# Mutating a minibinder against a Vibrionaceae chitinase

Target, a Vibrionaceae chitinase or one domain of it: MKVFEQSAVKHKLIGYWHNFVNGAGCPIPLSEMSKAWDIIDIAFAENDRNSDGTVHFNLYSGDIYSDCPALDPQKFKQDMAALQAEGKVFVLSLGGAEGTITLNTDTDEANFVSSLTDIVKEWGFDGLDIDLESGSNLLHGTQIQARLPGALKKIEANMGGDMYLTMAPEHPYVHGGMIAYSGIWGHTFR

Starting minibinder, 63 residues: KIFFRMRKATREQILAALRLLRGILIAFGVSEEEADEITEEIFEEWEESGGSVDFEIDPDDSN

The predicted pose of the binder on its target:
């Protein structure tokens, strides 16, 4: 058995790249993101509580409530590939504050697996993130707890057996010149 | 590869998260005995740290 350490040494810097407008500002092109982040959580994959398990991801294309520019899917993919070549890891985050995942039936699970597989392959993500924060049906839904492990394994197999998985609560956002966070999560980024 | 992190987690939160992690480890080929050992170690660290853990787990190396 491997001993797993919790120490301040070698912490990965993990941050959310937000695919929506919020108090942290507009979604930014990946080329404008600091190179200090090790793992980038793309927030978020989208699903509804009463869906058929199908998950969606649509790059921010603008909205009527902000002046934020739409992002270009081709440029996003090119920039991500360049950052991946530099050793960065990109994972697609499941959840969010009000986010839910529907995994009540075999049909839901099949749709979850197939849709996420298609998204990961289309965009080139390195894996998935399970958001452990207060969007809590990932932690408290009995069917989700029973089905999610197998679903993740199926997605990993579809990706060729080399998937990253993060399980964590909310991370700092990556834009705005690096927002400091303290404690066990690592150093303040400048 | 699996990165498991919780910050200032309540007891309810860490237990639910570890239940999920255990299932994931088993699905990824970790034995039930090893999955229990890993999740017990994380829980002990959660207790010692006052609610925070930061673990990196490689299921392929758990054997």
């Amino acid at each position: 058995m491997k001993v797993f350490e919790q120490s301040a040494v070698k912490h990965k810097l993990i941050g959310y790249w937000h695919n929506f407008v919020n108090g942290a500002g507009c979604p930014i092109p990946l080329s404008e993101m600091s190179k200090a982040w090790d793992i980038i959580d793309i927030a978020f994959a989208e699903n509804d509580r009463n869906s058929d398990g199908t998950v969606h991801f649509n790059l921010y294309s603008g909205d009527i409530y902000s002046d934020c520019p739409a992002l270009d899917p081709q440029k996003f993919k090119q920039d991500m590939a360049a950052l991946q070549a530099e050793g960065k890891v990109f994972v697609l985050s499941l959840g969010g504050a009000e986010g839910t995942i529907t995994l009540n039936t075999d049909t839901d699970e099949a749709n979850f697996v197939s849709s996420l597989t298609d998204i990961v392959k289309e965009w080139g993500f390195d894996g998935l993130d399970i958001d452990l924060e207060s969007g809590s049906n990932l932690l408290h839904g009995t069917q989700i707890q029973a089905r999610l492990p197998g679903a993740l394994k199926k997605i990993e197999a579809n990706m060729g057996g080399d998937m990253y998985l993060t399980m964590a609560p909310e991370h700092p956002y990556v834009h705005g010149g690096m927002i400091a966070y303290s404690g066990i999560w690592g150093h303040t980024f400048r | 590869k699996i990165f498991f992190r919780m910050r200032k987690a309540t007891r309810e939160q860490i237990l639910a998260a570890l239940r999920l992690l255990r299932g994931i480890l088993i699905a990824f080929g970790v034995s039930e005995e090893e999955a229990d050992e890993i999740t017990e170690e994380i829980f002990e660290e959660w207790e010692e740290s006052g609610g925070s853990v930061d673990f990196e787990i490689d299921p392929d190396d758990s054997n």

## The site

In the starting model, the binder's first strand lay along a target strand, forming backbone hydrogen bonds with target Met163, Leu165 and Met167. Its first helix set Leu20, Leu21, Ile24, Ala27 and Phe28 against a largely hydrophobic surface that included target Leu148, Pro149, Leu152 and Met167. A second helix and second strand made peripheral contacts.

All structures and binding changes here were computed by structure prediction, not measured. Each round mutated the incumbent, the best design so far, and was compared with it.

## Round 1: K1L, E45G, S62M

K1L, E45G and S62M weakened predicted binding and were discarded. On the binder's first strand, Lys1 had made backbone hydrogen bonds with target Met163 and Leu165. Leu1 kept only the Leu165 pairing, though it also packed against target Thr188. The binder shifted, its Asp54 left target His11, and neither Gly45 nor Met62 held a contact. The lost hydrogen bonds may explain the decline.

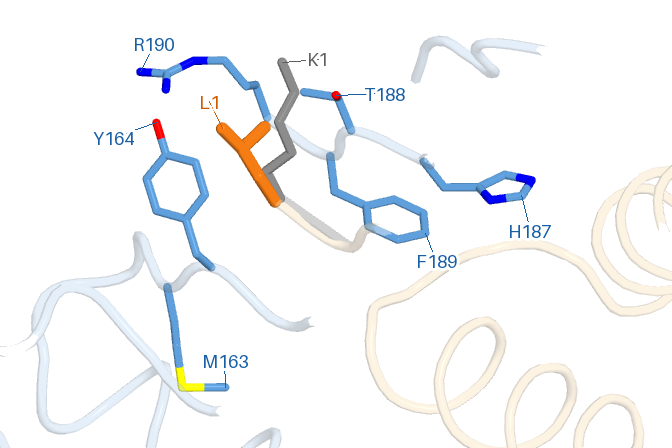
K1L near target Met163, Tyr164 and Thr188, with the old side chain gray, the new one orange and target residues blue. Here and below, any dashes link polar atoms that lie close in one sampled model; the text counts only contacts that most of the models share.

## Round 2: L21K, F28R, F55Y

With L21K, F28R and F55Y, predicted binding was far weaker, and the incumbent stayed. On the binder's first helix, Leu21 had rested against target Met167, and Phe28 against target Leu152, Lys153, Glu156 and Met163; binder Phe55 had only grazed the target. The variant could not be placed reliably, but putting two charges on a hydrophobic face was a plausible cause.

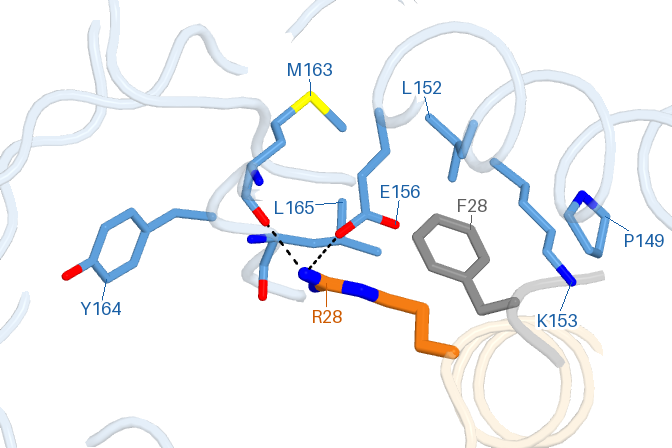
F28R beside target Leu152, Lys153, Glu156 and Met163.

## Round 3: K1M, M6R, A17E

K1M, M6R and A17E gave weaker predicted binding and were dropped. The binder moved, and its position 1 lost the strand pairing. Binder Met6 had packed against target Leu132, whereas Arg6 merely brushed target Glu170. Replacing a lightly engaged alanine, binder Glu17 met target Pro169 and hydrogen-bonded to the backbone of Glu170, but brought two negative charges close together. Repulsion and lost packing may both have contributed.

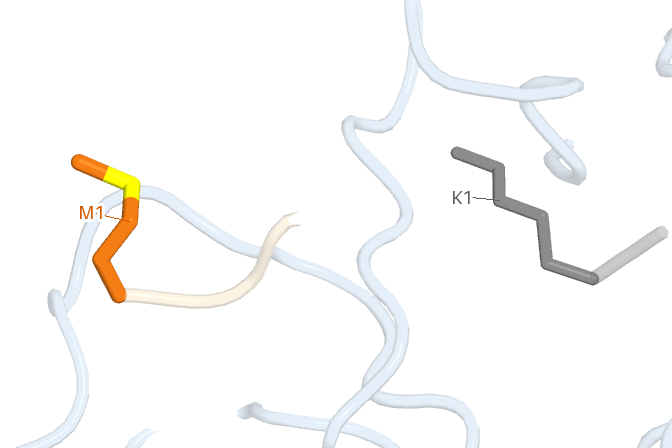
K1M, with the old binder laid onto the new pose and no target residue close enough to draw.

## Round 4: R5M, D54S, F55W

Predicted binding became stronger with R5M, D54S and F55W, making this the incumbent. Binder Arg5 had contacted target Lys12, Ile14 and Trp185. In a shifted pose, Met5 kept the backbone bond to target Met167 and settled against Ala168. On the binder's second strand, Ser54 gave up aspartate's hydrogen bond to target His11, and Trp55 lightly touched target Phe189. An uncharged, flexible side chain may have suited position 5 better, although its effect was not isolated.

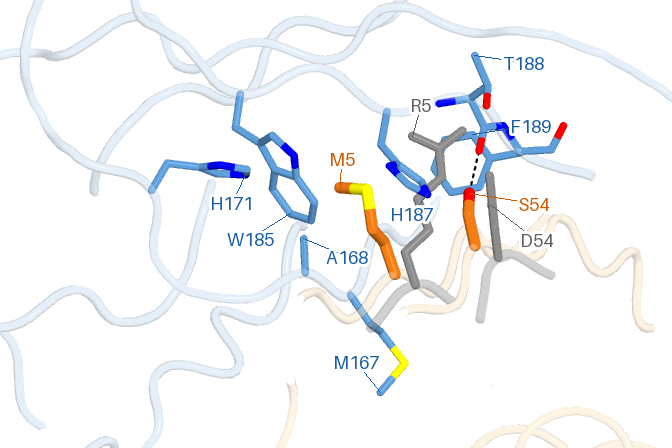
R5M and D54S with target Met167, Ala168, Trp185 and His187.

## Round 5: F4Y, E34D, E37D

F4Y, E34D and E37D made predicted binding much weaker and were rejected. Binder Phe4 had packed against target Met167, but Tyr4 held no lasting contact. As the pose changed, binder Met6 lost target Leu132 and binder Ile24 lost target Met167. The two acidic positions on the second helix had little contact before or after, so a hydroxyl poorly accommodated in nonpolar surroundings was a reasonable suspect.

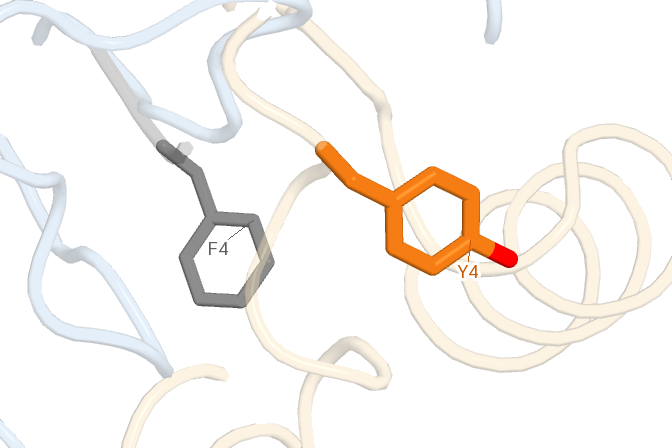
F4Y, with the old binder overlaid on the new pose and no target residue within drawing range.

## Round 6: K1M, E41A, S54E

After K1M, E41A and S54E, predicted binding was about the same, so the incumbent remained. Binder Met1 reproduced lysine's backbone bonds and its packing against target Tyr164, neither of which requires a charge. Binder Ala41, like the glutamate before it, stayed off the interface. Binder Glu54 gained contacts with target Ile184 and Trp185, without a net benefit to the variant.

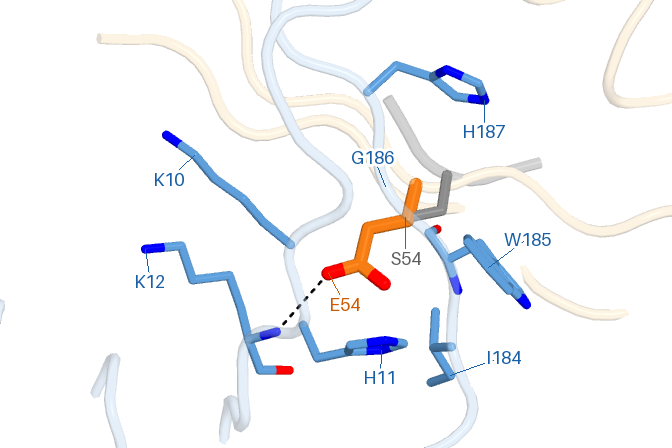
S54E near target Ile184, Trp185 and His187.

## Round 7: M5W, S54N, E56L

Weaker predicted binding followed M5W, S54N and E56L, and none was kept. Binder Trp5 retained methionine's contacts with target Met167 and Ala168, while positions 54 and 56 had marginal contact at most. However, the binder moved: its Met6 traded target Leu132 for Pro169, and its Ala16 left target Leu139. Accommodating the bulky indole may have displaced this packing.

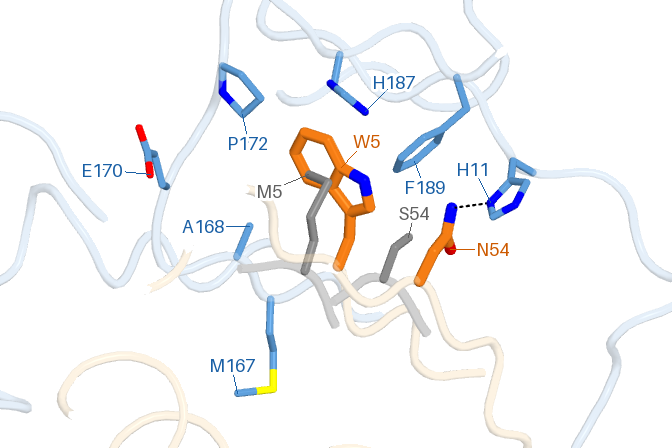
M5W and S54N with target Met167, Ala168, His187 and Phe189.

## Round 8: K1M, F28L, D61R

K1M, F28L and D61R left predicted binding essentially unchanged and were not adopted. Binder Met1 again behaved like lysine, and Arg61, in the terminal loop, just reached target Phe189. Binder Leu28 kept target Lys153 but lost phenylalanine's contacts with Leu152, Glu156 and Met163. This end of the helix apparently tolerated a smaller hydrophobic residue.

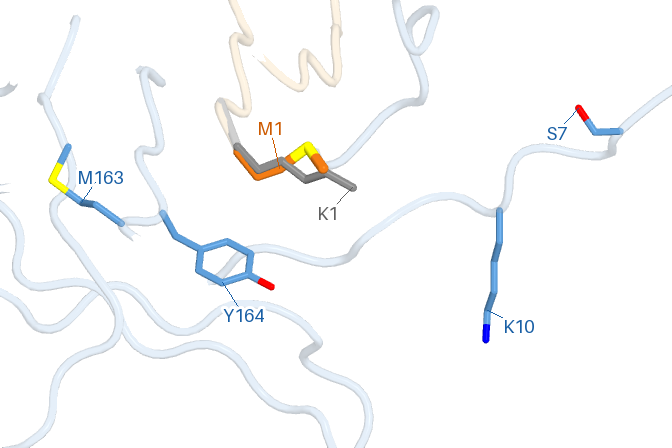
K1M beside target Lys10, Met163 and Tyr164.

## Round 9: K1R, A17G, L20Q

The variant with K1R, A17G and L20Q was predicted to bind more weakly and was set aside. Binder Arg1 preserved lysine's contacts. Binder Leu20 had nestled among target Gln145, Leu148, Pro149 and Met167, of which the polar Gln20 kept only Met167. That loss, perhaps with helix destabilization by Gly17, seemed to outweigh a new contact between binder Phe4 and target Leu132.

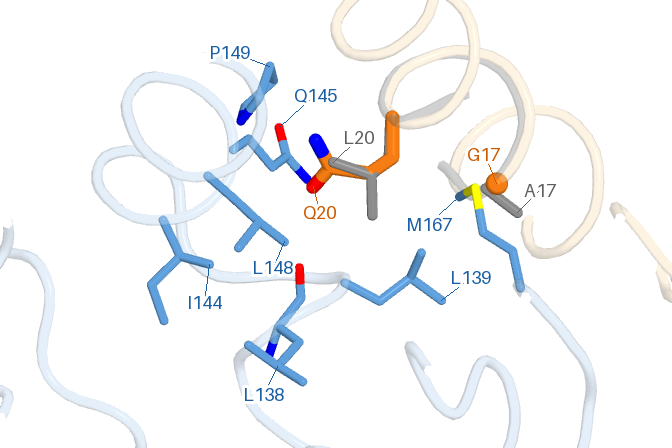
L20Q and A17G with target Leu139, Gln145, Leu148, Pro149 and Met167.

## Round 10: K1A, I24M, I38N

K1A, I24M and I38N greatly weakened predicted binding, leaving the incumbent in place. No trustworthy pose emerged, so only the old contacts offered clues. Binder Ile24 had sat among target Pro149, Leu152, Leu165 and Met167, where a longer, unbranched methionine might fit poorly. Binder Ile38 had packed against target Phe4, and Lys1 against target Tyr164, so a polar asparagine and a short alanine could also have cost packing.

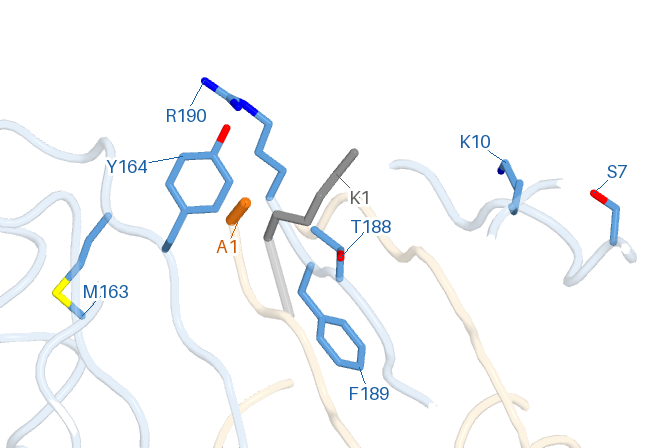
K1A near target Lys10, Met163 and Tyr164.

## Round 11: K1M, E45D, D60K

K1M, E45D and D60K strengthened predicted binding, and all three entered the incumbent. Neither binder Glu45 nor Asp60 had held a contact. Now Asp45, on the second helix, formed a salt bridge with target Arg190. Lys60, in the terminal loop, formed another with target Asp162 and hydrogen-bonded to the backbone of target Gly161. Binder Met5 also gained target His171. Since the contacts at position 1 were unchanged, the new charge pairs were the likelier source of the gain.

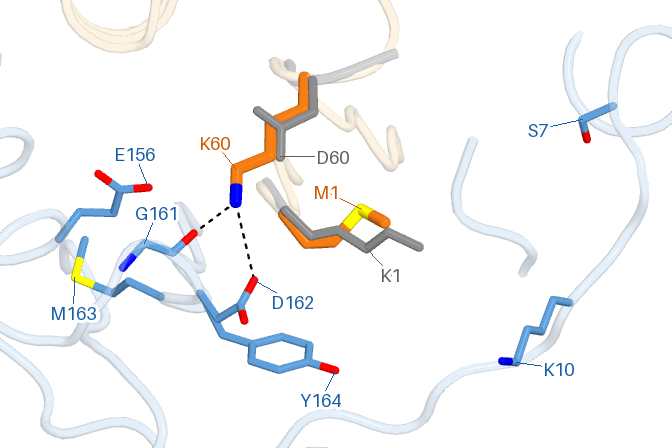
K1M and D60K with target Gly161, Asp162, Met163 and Tyr164.

## Round 12: L20F, A27K, K60R

Predicted binding was far weaker with L20F, A27K and K60R, which were discarded. Binder Phe20 reached target Ile130 and Leu138 but lost Gln145, and binder Ile24 came away from target Leu152. Binder Lys27 added target Gly150 to alanine's Pro149 contact. Binder Arg60 kept the salt bridge but lost the bond to target Gly161. Despite their new contacts, the larger helix residues may have disturbed a close fit.

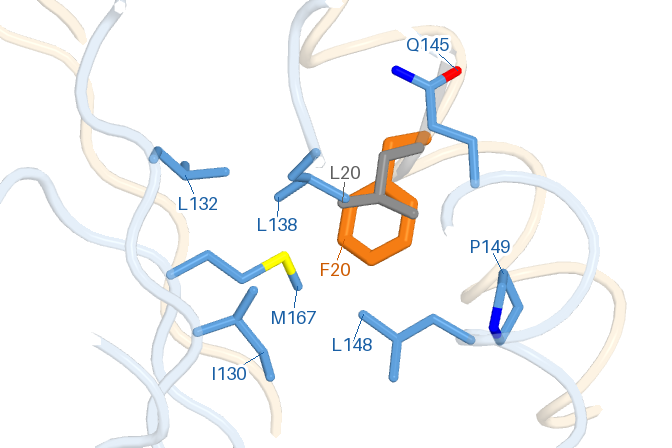
L20F among target Ile130, Leu138, Leu148, Pro149 and Met167.

## Round 13: F4M, D45W, E48D

F4M, D45W and E48D sharply weakened predicted binding and were dropped. Binder Met4 lost phenylalanine's contact with target Met167, and Trp45 could not replace the salt bridge to target Arg190; position 48 remained uninvolved. The binder shifted, losing packing at its Met5 and Met6. As in round 5, replacing binder Phe4 accompanied wider disruption, suggesting that the ring helped seat the strand.

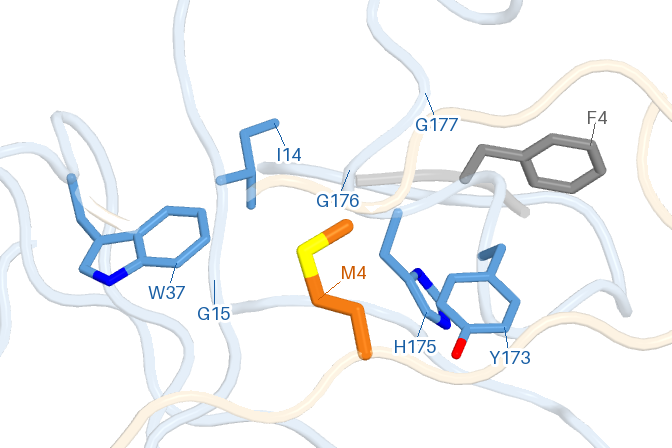
F4M, with the old binder laid onto the new pose, near target Ile14, Trp37 and Tyr173.

## Round 14: M1K, M5R, K60E

With M1K, M5R and K60E, predicted binding became much weaker, and the incumbent held. Both restored residues kept their backbone bonds, but binder Lys1 lost target Tyr164, and binder Arg5 exchanged target Ala168, His171 and Phe189 for Tyr181. Binder Glu60 lost both links to the target's Gly161–Asp162 loop, as expected of an acid facing another acid. Charge reversal and poorer strand packing probably shared the cost.

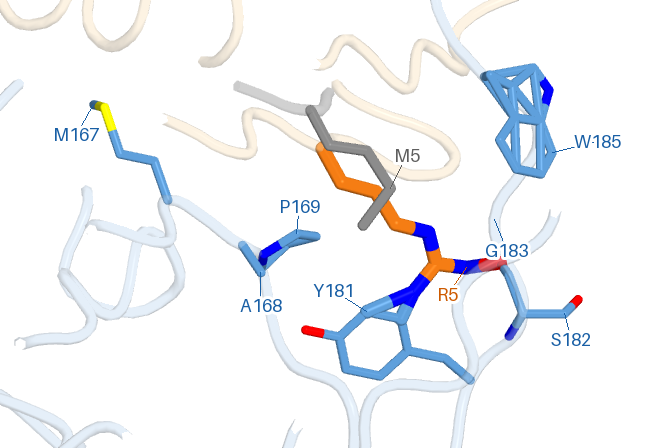
M5R with target Met167, Ala168 and Tyr181.

## Round 15: E37R, D61K, S62A

E37R, D61K and S62A produced stronger predicted binding and were carried forward. Binder position 37, on the second helix, and positions 61 and 62, in the terminal loop, made no persistent target contact before or after. The binder became more positively charged, but the contacts did not explain the gain.

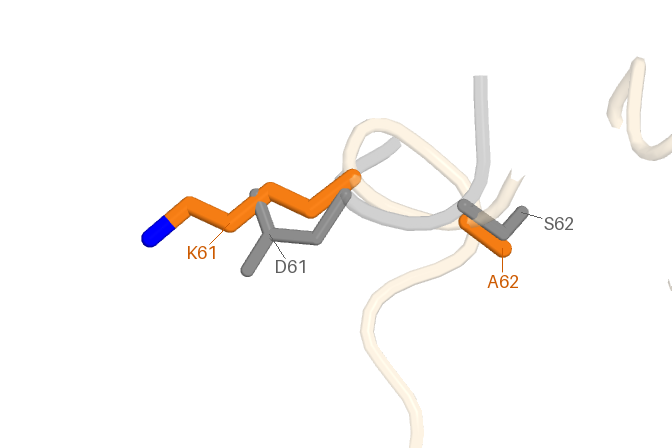
D61K and S62A, with no target residue near enough to show.

## Round 16: L20Y, I24K, A27D

L20Y, I24K and A27D left predicted binding far weaker and were rejected. All three original binder residues had touched target Pro149, with Leu20 also against target Leu148 and Ile24 against target Leu152 and Leu165. The variant had no dependable placement. A bulky tyrosine and two charges were probably incompatible with this nonpolar surface.

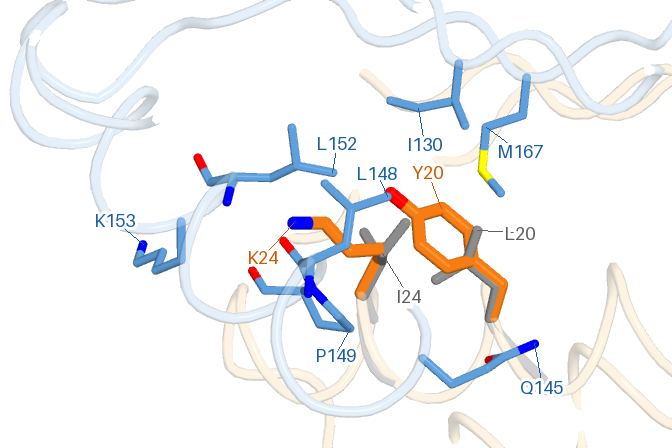
L20Y and I24K, with the variant laid onto the earlier design's pose, near target Leu148, Pro149, Leu152 and Met167.

## The resulting design

The best design overall came from round 15: MIFFMMRKATREQILAALRLLRGILIAFGVSEEEADRITEEIFEDWEESGGSVSWEIDPKKAN

It carried K1M, R5M, E37R, E45D, D54S, F55W, D60K, D61K and S62A, and its predicted binding was far stronger than the starting design's. In its confidently modelled interface, binder Ser54 and Glu56 also made backbone hydrogen bonds with target Arg190. Salt bridges joined binder Arg7 to target Glu170 and binder Glu56 to target Lys10.

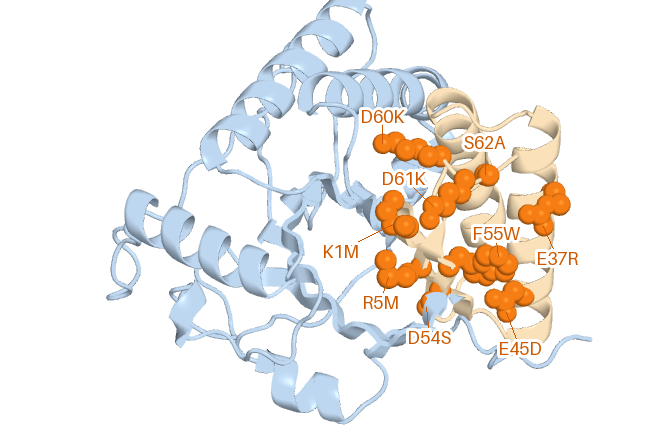
The final complex, with the target pale blue, the binder pale orange and side chains that differ from the start as orange spheres.

## What this target wants from a binder

Because mutations came in groups, preferences at single positions remained inferences. The predictions favored a first strand paired with target Met163, Leu165 and Met167, with binder Phe3, Phe4, Met5 and Met6 supplying hydrophobic packing. Position 1 accepted lysine or methionine. On the first helix, they favored medium-sized aliphatic residues, Leu20 and Ile24, alongside Leu21, a small Ala27 and either phenylalanine or leucine at 28. At the rim, they favored complementary charges: binder Asp45 opposite target Arg190, and binder Lys60 opposite target Asp162.

The predictions disfavored charged, polar or oversized replacements on the helix's hydrophobic face. They also argued against replacing binder Phe4, placing arginine or tryptophan at position 5, or presenting an acid at position 60.